Engineer: The target is a DUF3887 domain-containing protein from Anaerolineaceae, possibly just one domain of it.

Target sequence: MKQKILLLLFFLFLTACQSKTTEVPEDIQSISQPMAENILTSLLNDDYTSFQRDFSEKMLSAIDESTFTSIQQSIFNTLGEYQDLTYQQTTLEDGYLVSYYAIQFSGGKLSMRLVLAPEAPYQVEGFWFPDFPTE

Starting design, a 77-residue minibinder: METLEKLKELFEEFIKEVYWAPIGKYPDYEKFEKASAILSEHFKPAEKEFKDNKEYRFLLMNYYIITAQYRGYKKNQ

Modelled complex:
Amino acid sequence: MKQKILLLLFFLFLTACQSKTTEVPEDIQSISQPMAENILTSLLNDDYTSFQRDFSEKMLSAIDESTFTSIQQSIFNTLGEYQDLTYQQTTLEDGYLVSYYAIQFSGGKLSMRLVLAPEAPYQVEGFWFPDFPTE
Amino acid sequence: METLEKLKELFEEFIKEVYWAPIGKYPDYEKFEKASAILSEHFKPAEKEFKDNKEYRFLLMNYYIITAQYRGYKKNQ
């Protein structure tokens, strides 16, 4: 009985020492907003090195420099220049943190969906734009 | 008009395959490649008519962003 209780307490300590993302951290905006800003400013400034600053290993291999250029040209041709962003919300979706930002471009407004790994350092696992632009 | 509406419909089907939060959650790459290929074939003839259409440019922009990420994750599986 005492040995079973000790093993249970050991498992509880191991579980407590591991960071489980079962809810959105209260400070998530302070984490994800600089990442979203960096992606957008790097695209504006033609800065591929900075663009990939917060990327996971898989994300690094997903967007090479030629792909960065294609994305950059598509954004410029569709919406013009990035101007500002506003935090909307963060949800927990399938175990990942998903931050939403309203982005102001010179040619319209667009929602950005930013997917982060669920544990520190919350690396960027993906992004895309779920809604059509508005004025 | 009908071509742009078709593109929107195909894009919505494509998004259903890639909507999930992370690409690394073992997506169905066969379904993704099929849906993206269909969509890509419709972009080709649409470009001439809709190249300056904001909705068309938005669809094409997201297509590039999503497909690069999906295929990059596939290469690392």
């Amino acid at each position: 009985m005492k040995q079973k209780i000790l093993l249970l307490l050991f498992f509880l300590f191991l579980t407590a020492c591991q960071s489980k993302t079962t809810e959105v951290p209260e400070d998530i905006q302070s984490i994800s907003q600089p990442m979203a800003e960096n992606i957008l400013t790097s695209l504006l400034n033609d800065d591929y090195t900075s663009f990939q600053r917060d990327f996971s290993e898989k994300m690094l291999s997903a967007i090479d420099e030629s792909t960065f250029t294609s994305i950059q040209q598509s954004i410029f041709n569709t919406l013009g220049e990035y101007q500002d962003l506003t935090y909307q919300q963060t949800t927990l979706e399938d175990g990942y943190l998903v931050s939403y930002y309203a982005i102001q471009f010179s040619g319209g407004k667009l929602s950005m969906r930013l997917v982060l790994a669920p544990e520190a350092p919350y690396q960027v696992e993906g992004f895309w734009f779920p809604d059509f632009p508005t004025e | 008009m009908e071509t742009l509406e078709k593109l929107k419909e195909l894009f919505e089907e494509f998004i259903k395959e890639v909507y999930w939060a992370p690409i690394g959650k073992y997506p169905d790459y066969e379904k993704f490649e099929k849906a993206s290929a269909i969509l890509s074939e419709h972009f080709k003839p649409a470009e001439k008519e809709f190249k300056d259409n904001k909705e068309y440019r938005f669809l094409l922009m997201n297509y590039y962003i999503i497909t690069a990420q999906y295929r990059g994750y596939k290469k690392n599986q």

How does it sit?

Analyst: Mostly on its third helix. The binder's F58, M61 and I65 cover a hydrophobic patch around the target's F129, while N62 and Q69 hydrogen-bond to the target's backbone at F129 and F127. Further along, binder Y73 and N76 reach target E125 and S61. The binder's first helix touches target W128 and F132, and the following loop meets target D94, Y96 and R113. All structures and binding effects here are computed estimates that only experiments could confirm.

Engineer: The first round is M61E+N76Y, written out as M61->E + N76->Y. Binder M61 rests against target S74, I75 and F129, and N76 hydrogen-bonds to target S61. Would this hurt binding?

Analyst: Yes, it's predicted to hurt. E61 keeps only target S74, and Y76 trades the hydrogen bond for contact with target K58. A charge probably suits the greasy I75 and F129 surface poorly, though either mutation could be responsible.

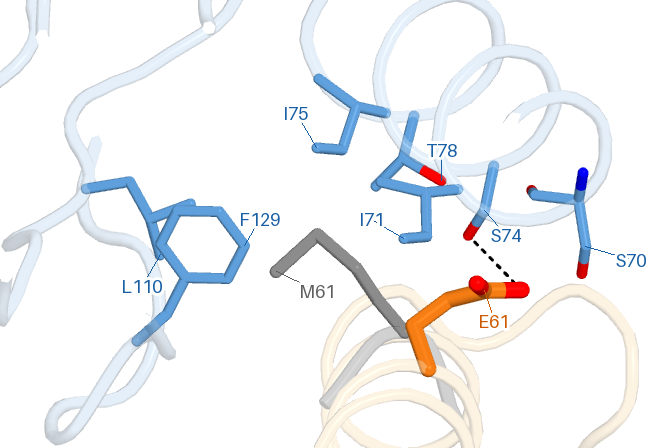
M61->E near target S74, I75 and F129, with the old side chain gray, the new one orange and target residues blue. Throughout, dashed lines are the polar contacts of just the one model drawn; a bond that most other predictions lack is treated as absent in the text.

Engineer: Binder F58 nestles among target L110, F129, D131, F132 and P133. What does F58->Y do to binding?

Analyst: Predicted binding is about the same. Tyrosine keeps most of that packing and hydrogen-bonds to the target's backbone at F129, P130 and D131. Those bonds may only repay the cost of taking its hydroxyl out of water.

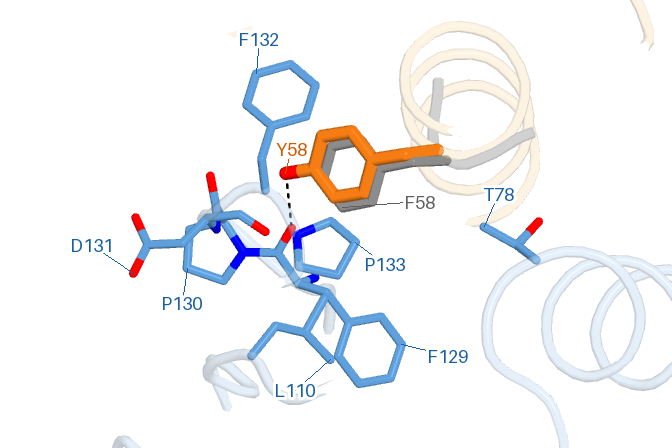
F58->Y among target L110, F129, P130, D131, F132 and P133.

Engineer: A21, in the binder's loop, has no lasting contact. Does A21->H gain or lose affinity against the best design so far?

Analyst: Neither; computed affinity is conserved. H21 reaches target W128, but binder P22 leaves target Y96, so the changes may cancel.

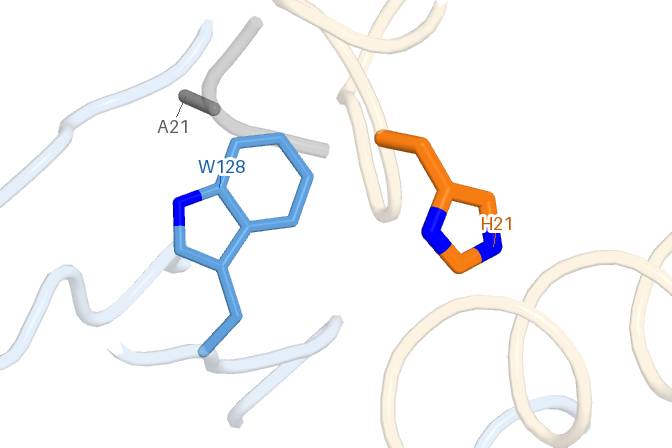
A21->H beside target W128, with the old binder laid onto the new pose.

Engineer: Binder W20 also lacks a stable contact. Is W20->Q likely to make the binder stickier?

Analyst: No, it's predicted to be about as sticky. Q20 doesn't engage the target either. Some contacts shift elsewhere, but the large ring appears dispensable in this design.

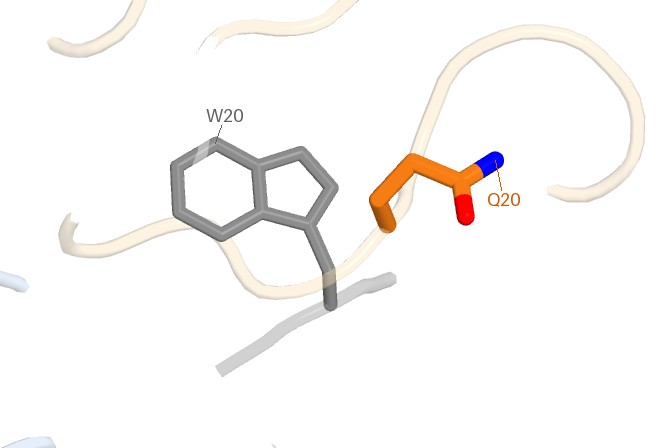
W20->Q, with no target residue close enough to draw.

Engineer: Next is F58->L + N62->L. Binder F58 fills the site between target L110 and P133, and N62 lies against target F129 and bonds to its backbone. Would this weaken the grip?

Analyst: Yes, weaker binding is expected. L58 contacts only target T78 and P133, and L62 merely grazes its surroundings, with no way to make the side-chain hydrogen bond. Hydrophobicity alone seems insufficient here, though the two losses can't be separated.

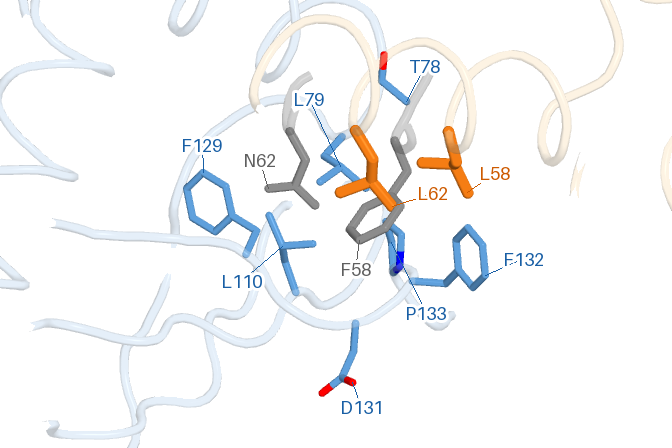
F58->L + N62->L near target T78, L110, F129, F132 and P133.

Engineer: What follows from F58->A + N62->G, at those same two binder positions beside target F129?

Analyst: Predicted binding becomes weaker. A58 touches just target P133, and G62 has no persistent contact. Again the ring and the hydrogen bond go together, and glycine may also loosen the helix.

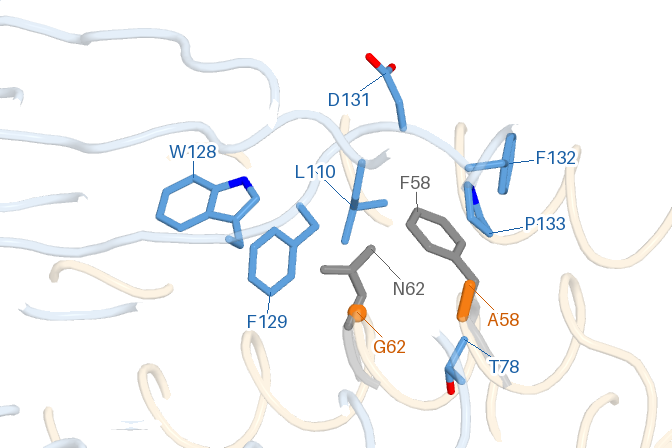
F58->A + N62->G near target L110, F129, F132 and P133.

Engineer: Binder A68 skims target A62 and T67, while Q69 meets target M59 and I63 and bonds to the F127 backbone. Does A68->I + Q69->L gain or lose affinity?

Analyst: It loses affinity in the predictions. I68 settles against target T67 and I71. L69 keeps target M59 and I63 but gives up the hydrogen bond with no new contact in exchange, which may explain the drop.

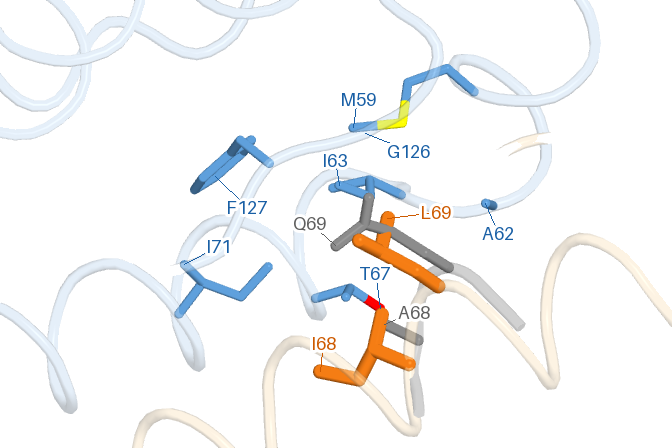
A68->I + Q69->L near target M59, I63, T67, I71 and F127.

Engineer: Is A68->I alone, replacing that light contact with target A62 and T67, likely to add stickiness?

Analyst: No, the modelled binding is essentially unchanged. I68 again meets target T67 and I71, to no evident benefit. That points to Q69->L as the liability in the previous round, at least alongside I68.

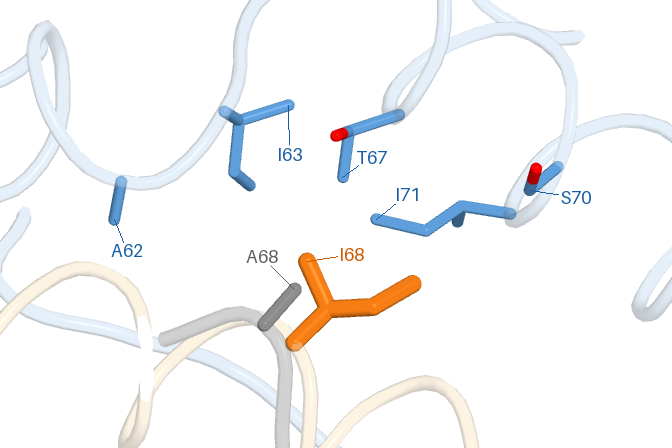
A68->I beside target T67, S70 and I71.

Engineer: Would A68->Y + N76->H hurt? Binder A68 still only brushes the target, and N76 has its bond to target S61.

Analyst: No, the predictions show no real effect. Y68 lies along target T67 and S70, while H76 keeps the S61 bond and adds target E57 and K58. These contacts may be too peripheral to add much together.

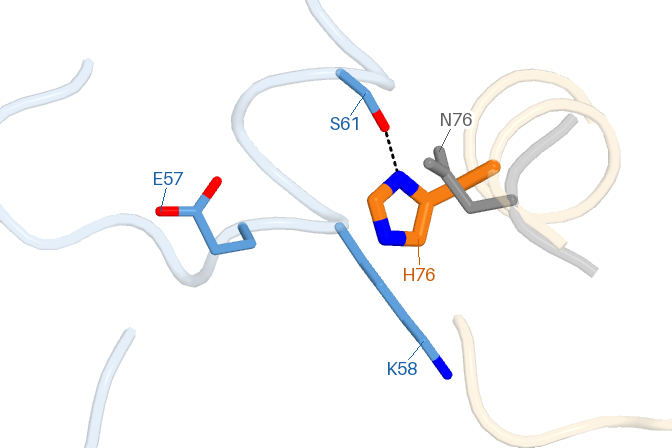
N76->H beside target E57, K58 and S61.

Engineer: Back to binder A21, which sits clear of the target. What consequence does A21->E have?

Analyst: Hardly any for computed binding. E21 comes close to the like-charged target D94, but a loop side chain may have enough water around it to soften the repulsion.

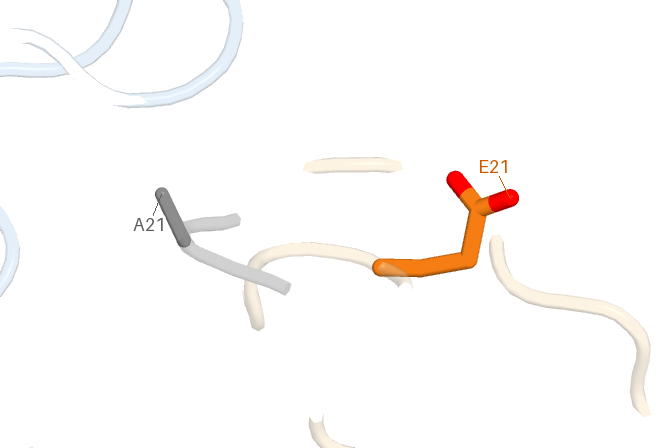
A21->E, with the old binder laid onto the new pose and no target residue close enough to draw.

Engineer: Binder Y19 leans on target W128, and its backbone bonds to target R113. Does affinity rise or fall with Y19->D?

Analyst: Neither; predicted affinity holds. D19 forms a salt bridge with target R113 but gives up W128. The charge pair plausibly just replaces what the aromatic contact supplied.

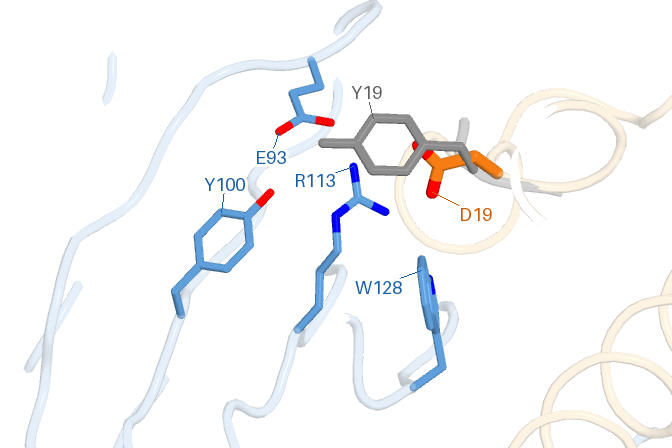
Y19->D near target E93, Y100, R113 and W128.

Engineer: Binder L59 touches target F132, and N76 bonds to target S61. Is L59->I + N76->H likely to be stickier?

Analyst: Yes, it's predicted to be stickier, and it becomes the best design so far, carrying both mutations forward. I59 stays on target F132, which binder F11 now joins. H76 keeps its bond and rests against target K58 and S61. Snugger packing at either site could explain it. N76->H was neutral alongside A68->Y, but neither of this round's mutations appears alone, so neither gets sole credit.

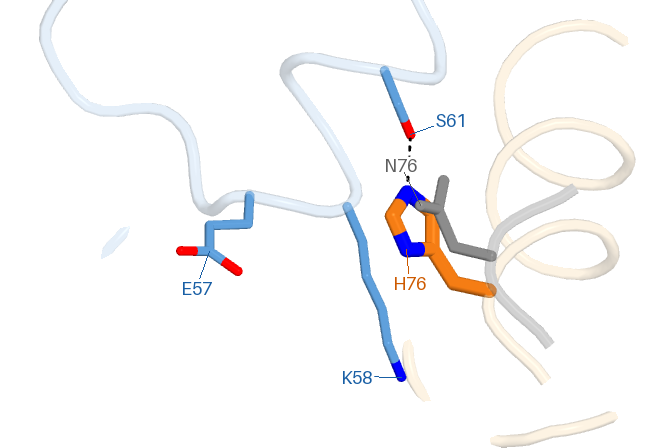
N76->H beside target E57, K58 and S61.

Engineer: On that design, would I66->T + Q69->S hurt? Binder I66 presses on target W128, and Q69 reaches target M59, I63 and the F127 backbone.

Analyst: Yes, it's predicted to hurt badly. T66 hardly reaches target W128, and S69 only skims target M59 and A62. Binder I65 also loses target W128, and binder Y73 loses target M59. The smaller, polar pair probably leaves this hydrophobic stretch poorly covered.

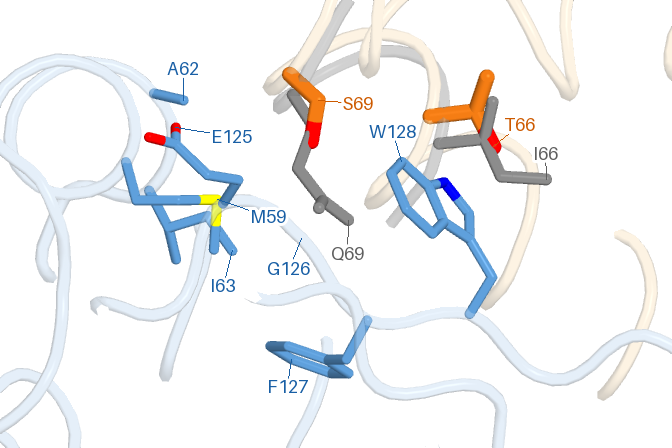
I66->T + Q69->S near target M59, A62, I63, F127 and W128.

Engineer: Binder H76 contacts target K58 and bonds to target S61. What does H76->Q do?

Analyst: It leaves modelled binding about level, so H76 stays. Q76 still touches target K58 and bonds to its backbone instead of S61. This edge seems to accept more than one polar arrangement.

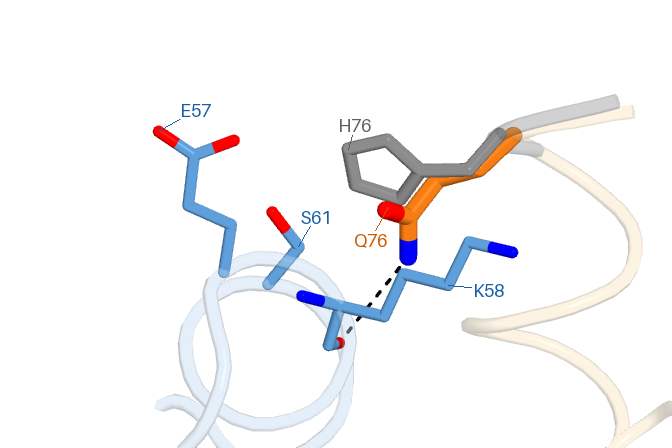
H76->Q beside target E57, K58 and S61.

Engineer: Binder Y19 now only grazes target R113 and W128, and Y26 has no regular partner. Does Y19->L + Y26->H gain or lose affinity?

Analyst: Neither, according to the predictions. L19 sits more firmly against target R113 and W128, while H26 remains unengaged. Once more, rearranging this loop seems to matter little.

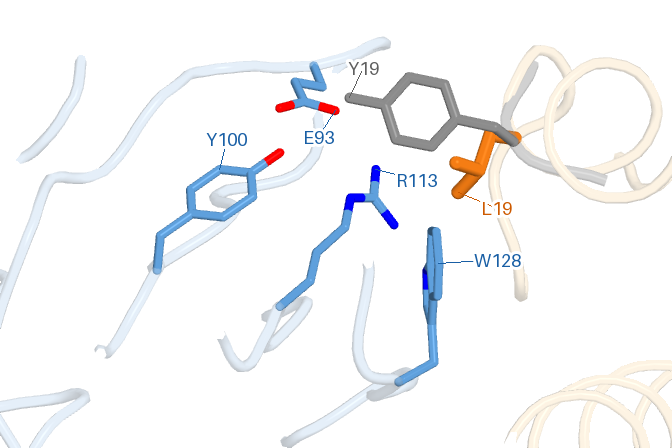
Y19->L near target E93, Y100, R113 and W128.

Engineer: Binder I23 lies against target W128 in the best design so far. Is I23->G likely to increase stickiness?

Analyst: No, it's expected to stay about the same. G23 gives up W128 and just brushes target Y96. Presumably the loop's contact with that tryptophan contributes little.

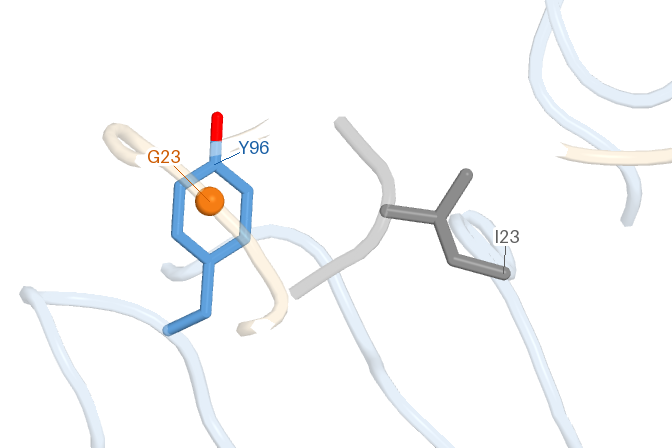
I23->G near target Y96, with the old binder laid onto the new pose.

Engineer: Would Y26->Q + M61->N hurt? Binder Y26 makes no sustained contact, and M61 covers target S74, I75 and F129.

Analyst: Yes, the predicted loss is large. Q26 stays unengaged, while N61 keeps only target S74, and binder K54 and R57 lose contacts too. Position 61 is the likelier cause, though it isn't isolated: as with glutamate, a polar side chain abandons target I75 and F129.

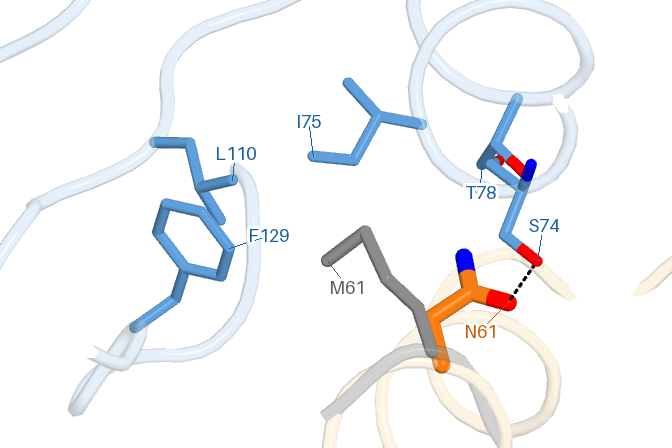
M61->N near target S74, I75, T78 and F129.

Engineer: Binder Q69 touches target M59 and I63 and bonds to the F127 backbone. What consequence does Q69->M have?

Analyst: Predicted binding becomes stronger, making this the best design so far. M69 loses the hydrogen bond and the I63 contact, but lies against target M59 and G126. Binder K54 also gains target T78 and L79. So that bond isn't essential. A long, flexible, nonpolar side chain may fit where branched leucine and short serine don't.

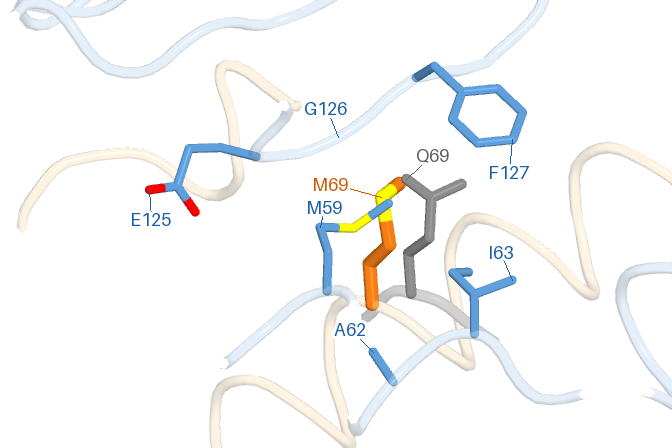
Q69->M near target M59, I63, G126 and F127.

Engineer: Which design is best overall?

Analyst: That one, with L59->I + Q69->M + N76->H. It is predicted to bind far better than the start, and its interface is modelled with confidence.

Final sequence: METLEKLKELFEEFIKEVYWAPIGKYPDYEKFEKASAILSEHFKPAEKEFKDNKEYRFILMNYYIITAMYRGYKKHQ

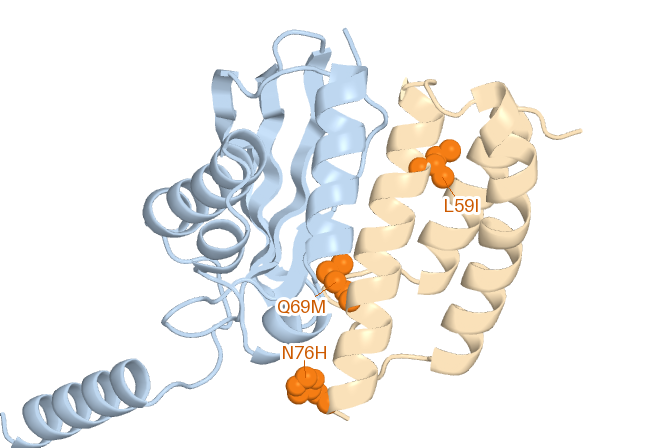
The final complex, with the target pale blue, the binder pale orange and side chains that differ from the start as orange spheres.

Engineer: So what does this target want from a binder?

Analyst: The predictions favor a helix that covers the target's F127 to P133 stretch and the neighboring I71 and I75. On the binder, that means an aromatic ring at 58, phenylalanine or tyrosine, and a hydrophobic side chain such as methionine at 61. They favor keeping N62 for its bond to the target's F129 backbone and I66 against target W128, although the evidence for 61, 62 and 66 comes only from paired mutations. Binder I65 and Y73 also sit in the interface but are never varied.

At binder position 69, methionine is favored over glutamine, reaching target M59 and G126. Binder I59 against target F132 and H76 beside target K58 help as a pair, and glutamine serves about as well at 76. Binder position 68 and the loop positions tried between 19 and 23 tolerate changes without a predicted gain.

The changes to avoid, on these predictions, are charged or small polar residues at binder position 61, replacing the ring at 58 and the amide at 62 together, leucine at 69, and shrinking 66 and 69 to small polar side chains.